The site on this target packs several kinds of chemistry into a small area. A helix presents greasy Ile69 and Val70 beside the positive charges of Lys68 and Lys72, with acidic Asp65 and Glu66 close by. Next to it, a strand region adds Ile47 and Phe53, and Asn73, Ile74 and Glu77 complete the surface. A binder has to cover the greasy patches without burying unpaired charge, and has to meet each charged residue with its opposite.

The target is the MSP domain-containing protein from Flavipsychrobacter stenotrophus, and the sequence used may be one domain of it. The binder is a nanobody, numbered sequentially along the chain shown. Nothing here is measured in a laboratory: the structures are computed, and each effect is called from how well a structure prediction model rates the interface.

Target sequence: MSNSIPQVKLANVDSAHTTFATILTNPRLTTGLPNCKVTEFTISFTIKDGKTFGPYPTHGNMLTDEQKIVLKNIRNEHVRILVERINIRCDEQDFQPKNIVLDF

Starting nanobody: QVQLVESGGGSAQPGGSLRLSCAVSGSNVRYMTIGWFRQAPGKQRELVARIKGLLGRTNYADSVKGRFTISRDNGWNTVYLQSNSLKPEDSAVYYCNVENVTPDVDDDDDYWGQGTQVTVSS

Here is the predicted structure of the unmutated complex.
């Protein structure tokens, strides 16, 4: 921790490629550290033709109902998920971890 | 709860036009898959046109391609079927159908309107 910011994961996914079902059954951002919380993030979804849904600035660590509904609407597309502007709070300090990029 | 009100049916001469409307309340049409189906006496209900969810992709029955146009207005929360070059064979009860997308993985809702009659004189 002292030489790096904790990495945040969406749906606890370790790889860049996942499934719609994996994301929707666990639609949260986590740090893996008990003293850290994700407090905000911005998420967007891009489909193969270049159309982008979002960006959705979001408080907390969970996808909103609207974001889940958008994902369901595009579940049969090849979707790139970008999570950016992530803030985590660890023991009253804020950190900005790296962006998350996933495909399904 | 999602509710549908169809309107715009009535009588037309061959070659005429009608605009059917499906006004939706209780949820946002921009996320829904909405279709128009029709059923003539003694026939099975058939898909006429569908507009699919957020991407707005459309499908048409072969019998109406080039003559009917489905569209939606997110501001009025309404779906339209512009029915041009009407034929006697288009006479039927037209139904609006809505698939409402929920945030749950496997749960979607399905709703039907009461129907509106279209009659094209022979």
């Amino acid at each position: 921790m002292s030489n790096s910011i904790p990495q945040v994961k969406l749906a606890n996914v370790d790889s860049a490629h996942t499934t719609f079902a994996t994301i929707l059954t666990n639609p949260r951002l986590t740090t893996g550290l008990p003293n850290c919380k994700v407090t905000e993030f911005t998420i967007s979804f891009t489909i193969k033709d270049g159309k982008t849904f979002g960006p959705y600035p979001t408080h907390g660590n969970m996808l909103t109902d609207e974001q889940k509904i958008v994902l369901k609407n595009i579940r049969n597309e090849h979707v790139r998920i970008l999570v950016e502007r992530i803030n985590i709070r660890c023991d009253e300090q804020d950190f900005q971890p790296k962006n998350i990029v996933l495909d399904f | 709860q999602v509710q549908l009100v169809e309107s715009g049916g009535g009588s037309a001469q061959p070659g005429g036009s009608l605009r059917l409307s499906c006004a939706v309340s209780g949820s946002n049409v921009r996320y829904m898959t909405i279709g128009w189906f029709r059923q003539a006496p003694g026939k099975q209900r058939e898909l006429v046109a569908r507009i699919k969810g957020l991407l707005g992709r459309t499908n048409y029955a072969d019998s109406v391609k080039g003559r009917f146009t489905i569209s939606r207005d997110n501001g009025w929360n309404t779906v339209y079927l512009q029915s041009n070059s009407l034929k006697p064979e288009d006479s039927a009860v037209y139904y609006c159908n809505v698939e409402n997308v929920t945030p749950d993985v496997d749960d979607d809702d399905d709703y039907w309107g009461q129907g509106t009659q279209v009659t094209v004189s022979s």

The starting nanobody is the first reference. Each trial is compared with the reference of the moment, which changes only when a variant is predicted to do better.

## Trial 1: CDR2 and CDR3

The swaps are p.Leu54Asn, p.Leu55Trp and p.Asp107Tyr. Predicted binding is much weaker, and the reference stays. In the reference, binder Leu54 packs on target Phe53, Val70 and Asn73, and its backbone hydrogen-bonds to Asn73. Leu55 covers target Ile47, Phe53, Ile74 and Glu77, while Asp107 only grazes Lys72. The model finds no reliable placement for the variant. Asn54 probably suits the greasy part of this surface poorly, but the three swaps cannot be separated.

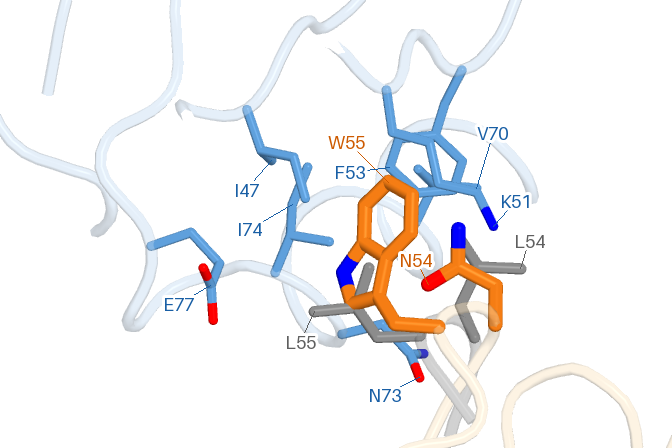
Close-up of p.Leu54Asn and p.Leu55Trp laid onto the earlier design's pose, with the old side chains gray, the new ones orange and target residues, including Phe53, Val70 and Glu77, blue. Throughout, dashed lines are the polar contacts of just the one model drawn; the discussion ignores those that don't recur across predictions.

## Trial 2: CDR1 and CDR3

Here the swaps are p.Tyr31Leu, p.Pro103Lys and p.Asp108Leu. Predicted affinity falls sharply, so the reference is unchanged. Binder Tyr31 hydrogen-bonds to target Glu66, packs on Ile69 and Val70, and makes a backbone hydrogen bond to Asn73. Pro103 sits against Asp65, Lys68 and Ile69, and Asp108 forms a salt bridge with Lys72. With all three replaced, the predicted pose is no longer trustworthy. Leu108 has no charge to offer Lys72, which may be part of the cause.

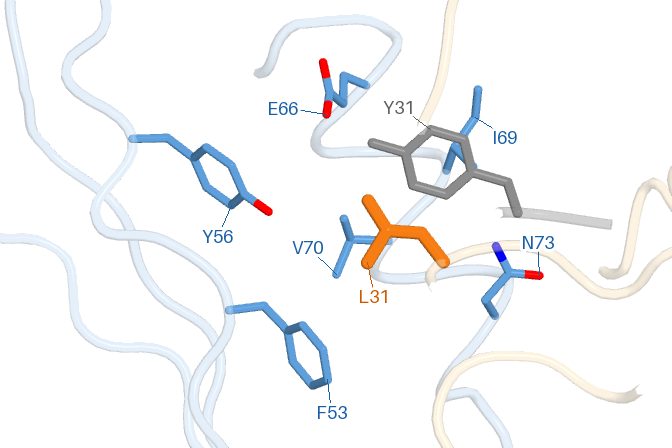
Close-up of p.Tyr31Leu with target residues Glu66, Ile69, Val70 and Asn73 among those drawn.

## Trial 3: CDR2 and CDR3

This trial pairs p.Leu55Gly with p.Thr102Pro. The predicted effect is strongly negative, and neither swap is kept. Leu55 is the binder residue lying over target Ile47, Phe53, Ile74 and Glu77; Thr102 contributes a backbone hydrogen bond to Lys72. The variant gets no dependable pose. Glycine has no side chain with which to cover the greasy residues, a plausible reason for the drop, although Pro102 may share the blame.

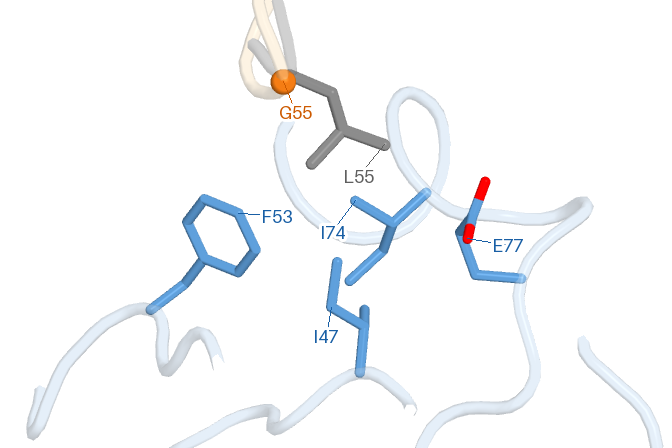
Close-up of p.Leu55Gly laid onto the earlier design's pose, with target residues Ile47, Phe53, Ile74 and Glu77.

## Trial 4: CDR2 and CDR3

The swaps are p.Leu54Val, p.Thr102Arg and p.Asp104Ile. Predicted binding is again much weaker, and the reference holds. Leu54 supplies packing on target Phe53, Val70 and Asn73, whereas Thr102 and Asp104 each give a backbone hydrogen bond to Lys72. None of these contacts can be traced in the variant, whose placement is uncertain. Arg102 would bring a positive charge close to positive Lys72, which is likely unfavorable; the milder change to Val54 cannot be judged alone.

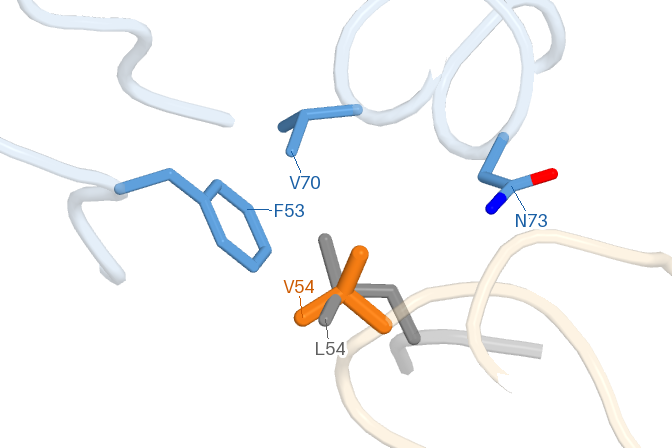
Close-up of p.Leu54Val with target residues Phe53, Val70 and Asn73.

## Trial 5: CDR2 and CDR3

Three swaps go in together: p.Gly53Ile, p.Leu54Glu and p.Asp104Ala. The model expects a large loss of affinity, and the reference remains. Binder Gly53 hardly meets the target, touching Asn73 at most. Its neighbor Leu54 does far more, through target Phe53, Val70 and Asn73, and Asp104 adds its backbone hydrogen bond to Lys72. No clear pose emerges for the variant. A charged Glu54 facing Phe53 and Val70 is the likeliest problem on chemical grounds, though not an isolated one.

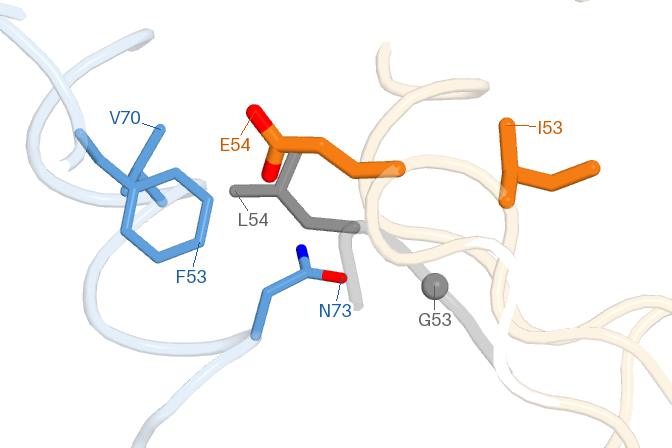
Close-up of p.Gly53Ile and p.Leu54Glu laid onto the earlier design's pose, with target residues Phe53, Val70 and Asn73.

## Trial 6: CDR3

The swaps are p.Asn100Val and p.Val101Thr. Predicted affinity is essentially unchanged, so the reference is kept. Position 100 has no lasting contact with the target before or after. Binder Val101 packs on target Ile69 and Lys72; Thr101 does the same and gains a hydrogen bond to Asn73. Threonine and valine are close in size, which probably explains why the packing survives. The extra hydrogen bond brings no visible benefit here.

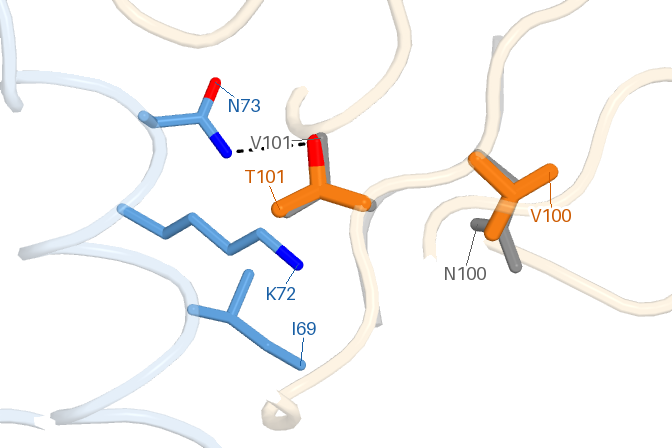
Close-up of p.Asn100Val and p.Val101Thr with target residues Ile69, Lys72 and Asn73.

## Trial 7: CDR2 and CDR3

This time the swaps are p.Gly53Arg, p.Leu54Gly and p.Asp104Arg. Predicted binding drops a long way, and the reference is untouched. Gly54 gives up the side chain that packs on target Phe53, Val70 and Asn73. Asp104, which reaches Lys72 through its backbone, becomes a positive residue. The model cannot settle how this variant sits. Arg104 probably repels the nearby lysine, but any of the three swaps could be responsible.

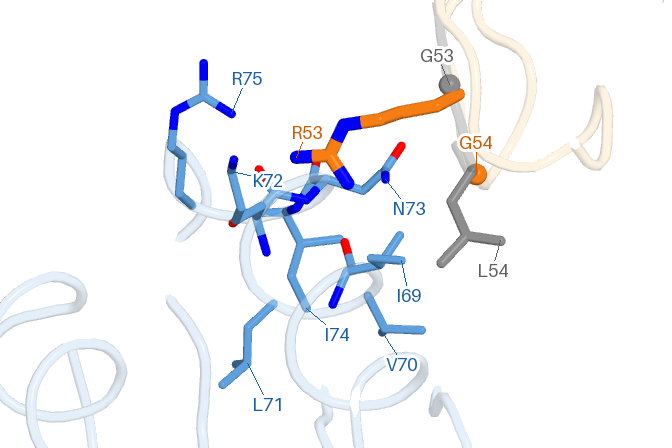
Close-up of p.Gly53Arg and p.Leu54Gly laid onto the earlier design's pose, with target residues Val70, Lys72 and Asn73 among those drawn.

## Trial 8: CDR1 and CDR3

The swaps are p.Arg30Trp, p.Tyr31Leu and p.Asp108Gly. The predicted effect is strongly negative; the reference carries on. Binder Arg30 makes only slight contact with target Glu66. Tyr31 holds Glu66, Ile69, Val70 and Asn73, and Asp108 pairs with Lys72. The variant's pose is too doubtful to read contacts from. Gly108 leaves Lys72 without one opposite charge, a reasonable but unproven explanation given the two changes in CDR1.

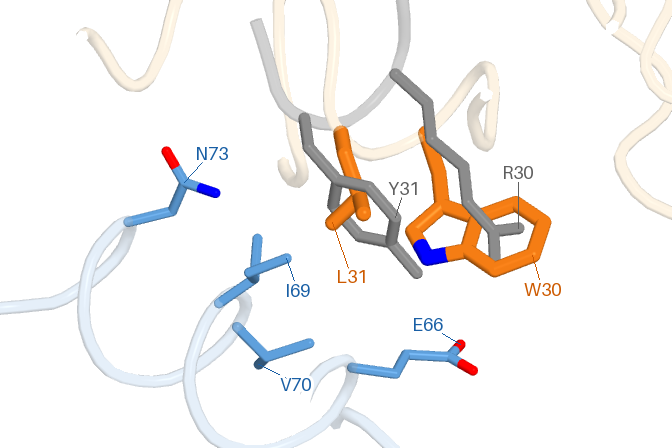
Close-up of p.Arg30Trp and p.Tyr31Leu with target residues Glu66, Ile69, Val70 and Asn73.

## Trial 9: CDR2 and CDR3

Now p.Leu54Phe, p.Thr102Leu and p.Asp107Leu are combined. Predicted affinity is far lower, and the reference stands. Phe54 keeps the greasy character of Leu54, which meets target Phe53, Val70 and Asn73, but it is bulkier. Thr102 normally makes its backbone hydrogen bond to Lys72, and Asp107 lies near that same lysine. Again there is no believable pose. The larger ring may not fit where leucine does, although the CDR3 swaps leave this open.

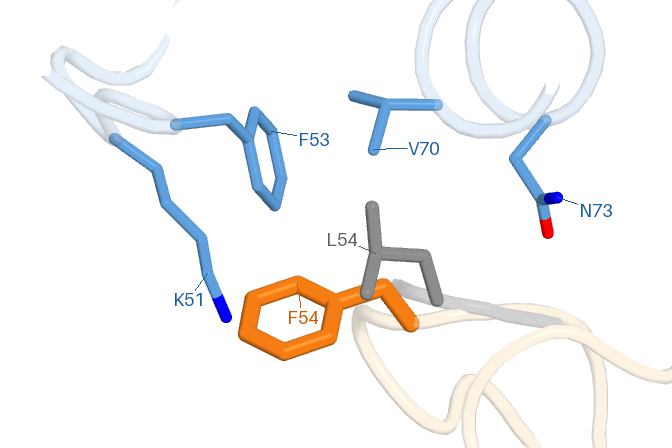
Close-up of p.Leu54Phe laid onto the earlier design's pose, with target residues Lys51, Phe53, Val70 and Asn73.

## Trial 10: CDR1 and CDR2

The swaps are p.Tyr31Leu, p.Leu54Glu and p.Leu55Phe. Predicted binding is much weaker, leaving the reference in place. All three positions are well occupied: Tyr31 on target Glu66, Ile69, Val70 and Asn73, Leu54 on Phe53, Val70 and Asn73, and Leu55 on Ile47, Phe53, Ile74 and Glu77. The variant's arrangement cannot be relied on. Charge placed against a greasy surface by Glu54 is a likely contributor, with no way to apportion the loss.

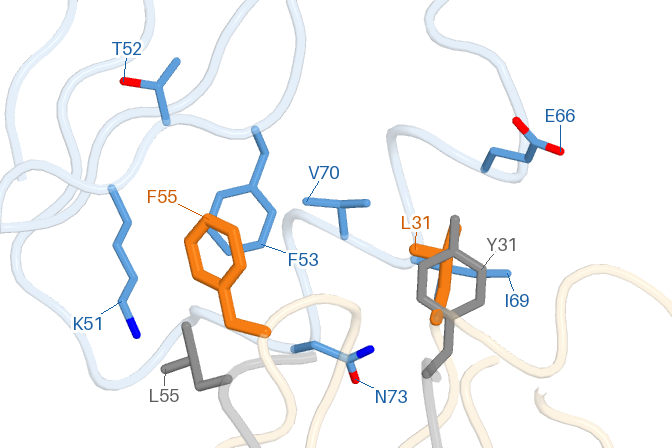
Close-up of p.Tyr31Leu and p.Leu55Phe with target residues Phe53, Glu66, Ile69 and Val70 among those drawn.

## Trial 11: CDR2 and CDR3

The swaps are p.Leu55Ile and p.Val101Thr. Predicted binding is plainly weaker, and the reference is retained. This variant does have a readable pose. Ile55 keeps its packing on target Ile74 and Glu77 but loses Ile47 and Phe53, while Thr101 retains Ile69 and Lys72 and gains a hydrogen bond to Asn73. The lost greasy contact probably accounts for the decline. Thr101 did no harm beside Val100 in trial 6, which adds to the suspicion of Ile55 without proving it.

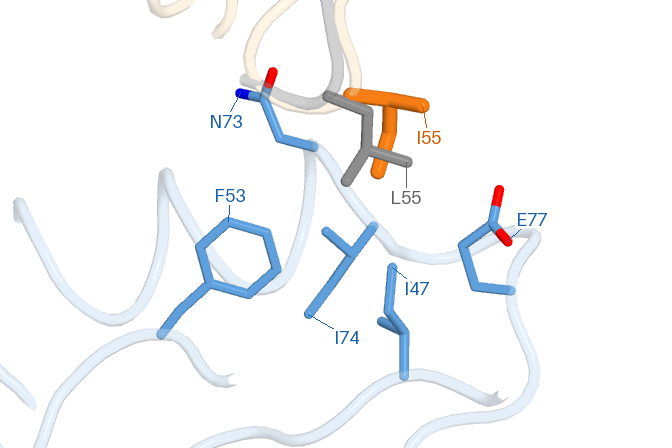
Close-up of p.Leu55Ile with target residues Ile47, Phe53, Asn73, Ile74 and Glu77.

## Trial 12: CDR2 and CDR3

The swaps are p.Gly53Leu and p.Thr102Gly. Predicted binding is stronger, and this variant becomes the reference. Leu53 makes no steady contact with the target, and Gly102 keeps the backbone hydrogen bond to Lys72. The differences lie elsewhere on the binder: Tyr31 now packs on target Glu66, Arg57 gains a salt bridge with Asp49, and Asp104 gains one with Lys68. Leu54 loses its packing on Val70 and its backbone hydrogen bond to Asn73. The added charge pairs may outweigh those losses, but the two swaps are not separated.

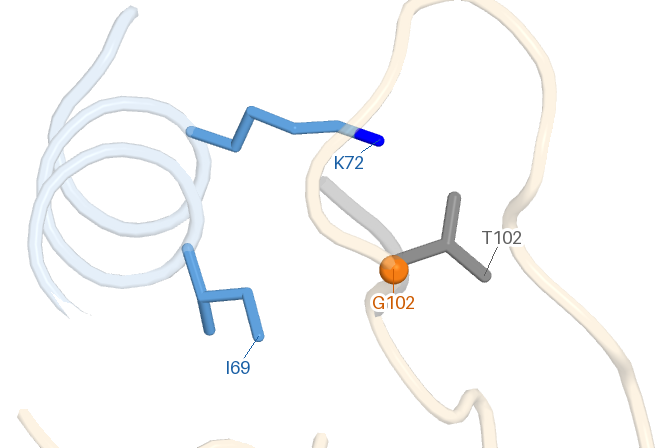
Close-up of p.Thr102Gly with target residues Ile69 and Lys72.

## Trial 13: CDR2 and CDR3

On the new reference, the swaps are p.Arg57Gly, p.Gly102Ser and p.Asp104Glu. Predicted affinity falls steeply, and the reference does not move. Gly57 loses the salt bridges that Arg57 makes with target Asp49 and Glu77. Glu104 keeps the backbone hydrogen bond to Lys72 but not the salt bridge with Lys68, and binder Asp107 lets go of Lys72. Ser102 preserves its own backbone hydrogen bond. Losing so many charge pairs is the probable cause, shared among the swaps in unknown proportion.

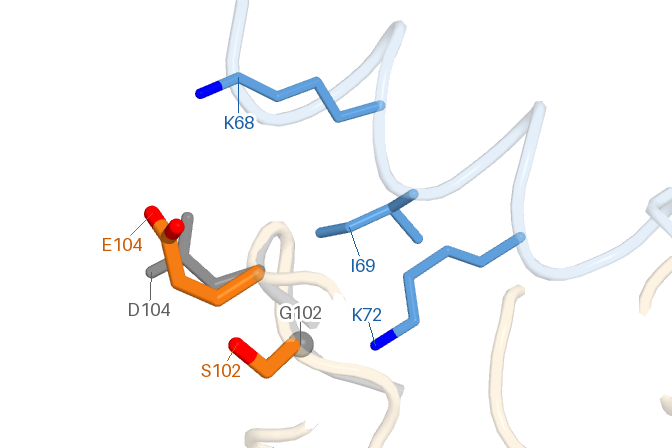
Close-up of p.Gly102Ser and p.Asp104Glu with target residues Lys68, Ile69 and Lys72.

## Trial 14: CDR1 and CDR2

The swaps are p.Tyr31Phe and p.Thr58Ile. Predicted binding stays about level, so the reference is not replaced. Phe31 loses the hydrogen bond to target Glu66 yet keeps the packing on Glu66, Ile69 and Val70 and the backbone hydrogen bond to Asn73. Position 58 has no steady target contact either way. The aromatic ring therefore seems to matter more than the hydroxyl, unless Ile58 is quietly compensating.

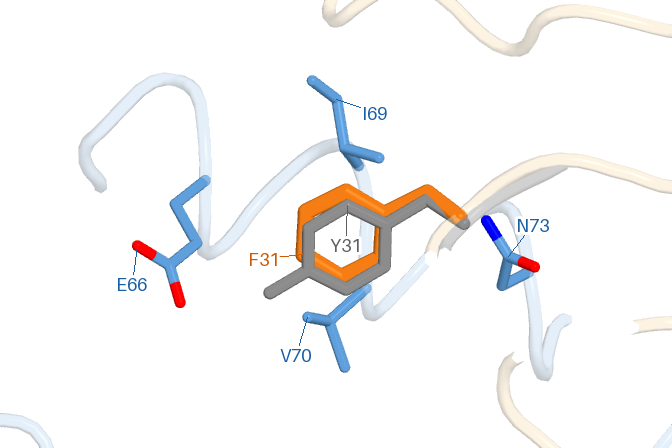
Close-up of p.Tyr31Phe with target residues Glu66, Ile69, Val70 and Asn73.

## Trial 15: CDR1 and CDR3

The swaps are p.Tyr31Leu and p.Gly102Ser. A large drop in affinity is predicted, and the reference persists. Leu31 still packs on target Ile69 and Val70 and keeps its backbone hydrogen bond to Asn73, but loses both contacts with Glu66. Ser102 retains its backbone hydrogen bond to Lys72. Elsewhere, binder Val101 loses Ile69 and Lys72, and Leu54 exchanges Asn73 for Val70. Asn28 gains packing on Ile69, and Thr33 a hydrogen bond to Asn73. Since Phe31 is tolerated, the missing ring is a fair suspect, but Ser102 clouds the picture.

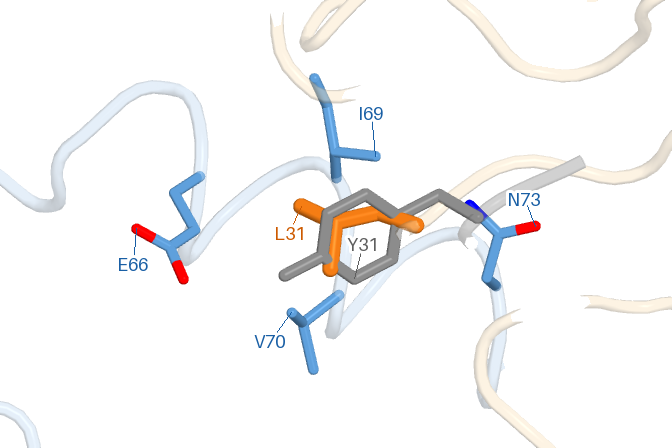
Close-up of p.Tyr31Leu with target residues Glu66, Ile69, Val70 and Asn73.

## Trial 16: CDR2 and CDR3

The swaps are p.Leu55Ile, p.Glu99Arg and p.Val101Thr. Predicted affinity rises, and the variant becomes the reference. Ile55 packs on target Phe53 and Glu77, just as Leu55 does in this background. Thr101 holds Ile69 and Lys72 and adds a hydrogen bond to Asn73, and binder Lys52 now packs on Asn73. Arg99 has no steady target contact. The extra contacts with Asn73 may help. In trial 11 Ile55 lost Phe53, and here it does not, so the effect of this swap appears to depend on its surroundings.

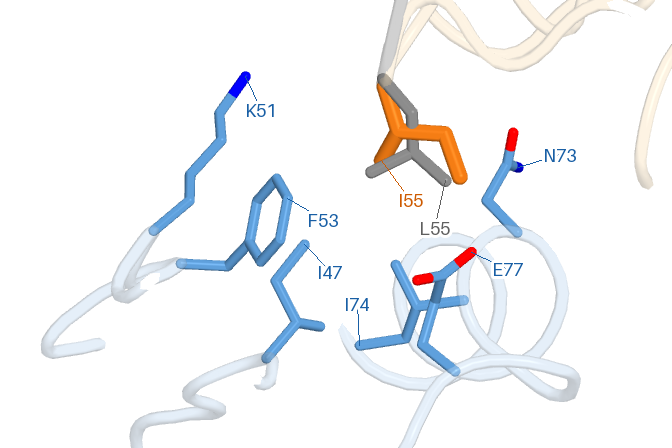
Close-up of p.Leu55Ile with target residues Ile47, Phe53, Ile74 and Glu77 among those drawn.

## Trial 17: CDR1 and CDR3

The swaps are p.Tyr31Asp, p.Asp104Asn and p.Asp108Glu. Predicted binding is much weaker, and the reference survives. Tyr31 contributes its ring against target Glu66, Ile69 and Val70, Asp104 its backbone hydrogen bond to Lys72, and Asp108 a salt bridge with the same lysine. The variant has no secure placement. Asp31 would set a negative charge near negative Glu66, probably a poor match, though its two companions may also contribute.

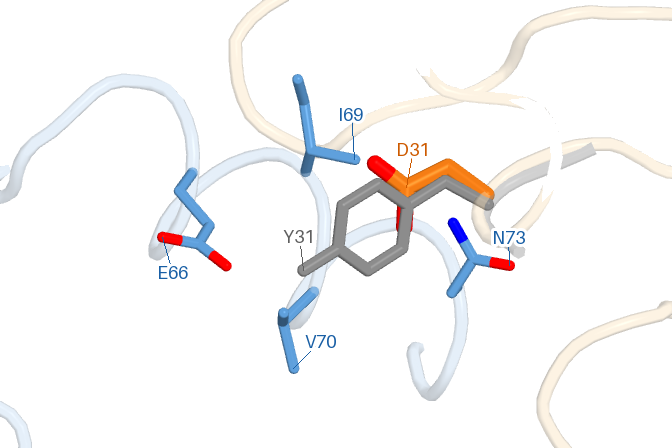
Close-up of p.Tyr31Asp laid onto the earlier design's pose, with target residues Glu66, Ile69, Val70 and Asn73.

## Trial 18: CDR3

The swaps are p.Gly102Ala, p.Pro103Gly and p.Asp108Glu. The predicted effect is strongly negative, and the reference is unaltered. Gly102 provides a backbone hydrogen bond to target Lys72, Pro103 packs on Asp65, Lys68 and Ile69, and Asp108 pairs with Lys72. The model gives no firm pose for the variant. Gly103 lacks the side chain that fills this spot, which may explain the loss. Glu108 keeps the negative charge, so missing charge is not the obvious reason.

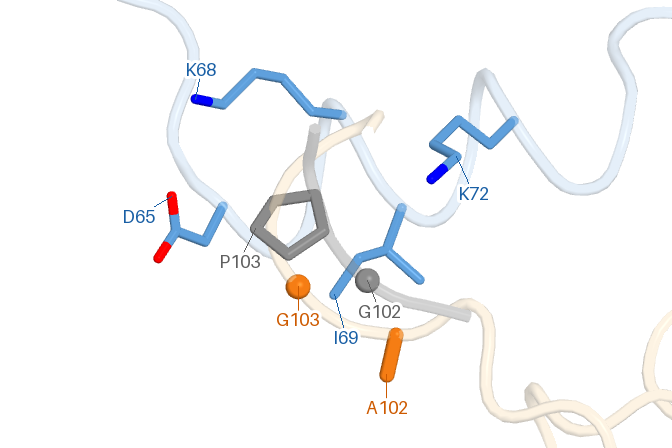
Close-up of p.Gly102Ala and p.Pro103Gly laid onto the earlier design's pose, with target residues Asp65, Lys68, Ile69 and Lys72.

## Trial 19: CDR1, CDR2 and CDR3

The swaps are p.Met32Tyr, p.Gly56Asn and p.Asn100Val. Predicted binding is stronger, and the variant becomes the reference. None of the three positions has a steady target contact before or after, and the one listed difference is a loss, the backbone hydrogen bond from binder Tyr31 to target Asn73. The contacts therefore do not explain the gain. An effect within the binder itself is possible, but nothing here shows it.

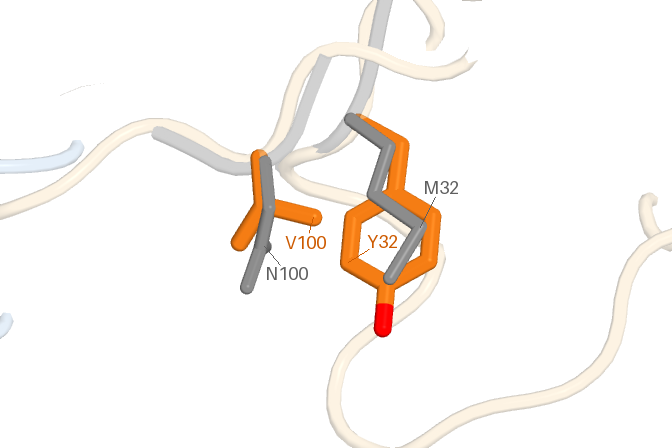
Close-up of p.Met32Tyr and p.Asn100Val, with no target residue near enough to be drawn.

## The final design

The variant from trial 19 is the best of the run, and its predicted binding is far stronger than that of the starting nanobody. It carries Tyr32, Leu53, Ile55, Asn56, Arg99, Val100, Thr101 and Gly102.

Final nanobody: QVQLVESGGGSAQPGGSLRLSCAVSGSNVRYYTIGWFRQAPGKQRELVARIKLLINRTNYADSVKGRFTISRDNGWNTVYLQSNSLKPEDSAVYYCNVRVTGPDVDDDDDYWGQGTQVTVSS

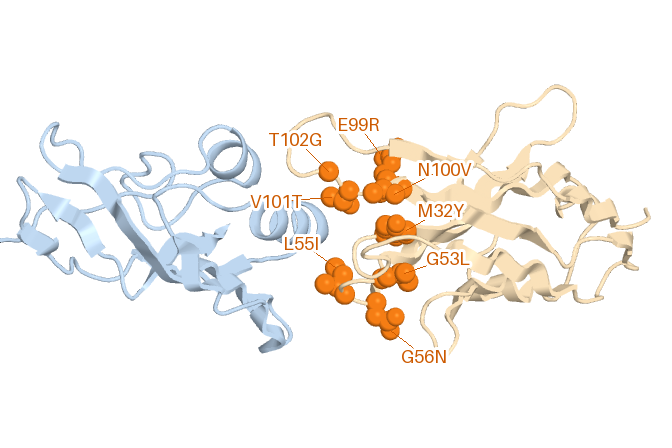
The whole final complex, with the target pale blue, the binder pale orange and the side chains that differ from the start shown as orange spheres.

## What this target wants from a binder

The predictions favor an aromatic residue at binder position 31, against target Glu66, Ile69 and Val70. Tyrosine and phenylalanine score alike, while leucine and aspartate appear only in much weaker combinations. Position 54 favors leucine over target Phe53, Val70 and Asn73; every replacement tried there, whether polar, charged, smaller or bulkier, coincides with a large predicted loss, always alongside other swaps. Position 55 accepts leucine or isoleucine, provided contact with Phe53 is kept.

Charge matters around the lysines. Asp104, Asp107 and Asp108 face Lys68 and Lys72, and no replacement at these positions is part of an improved design. Even glutamate at 104 or 108 falls in weaker combinations, so charge alone may not be enough. Arg57 answers Glu77, and its one replacement, glycine, coincides with a steep drop.

Pro103 is best left to pack on Asp65, Lys68 and Ile69. Position 101 takes valine or threonine, and position 102 takes threonine or glycine, with its backbone bonded to Lys72. The things to avoid are charge against the greasy patch, positive charge beside the lysines, and glycine where a side chain does the packing. Because nearly all of these swaps were tried in groups, each preference is a strong hint rather than a settled rule.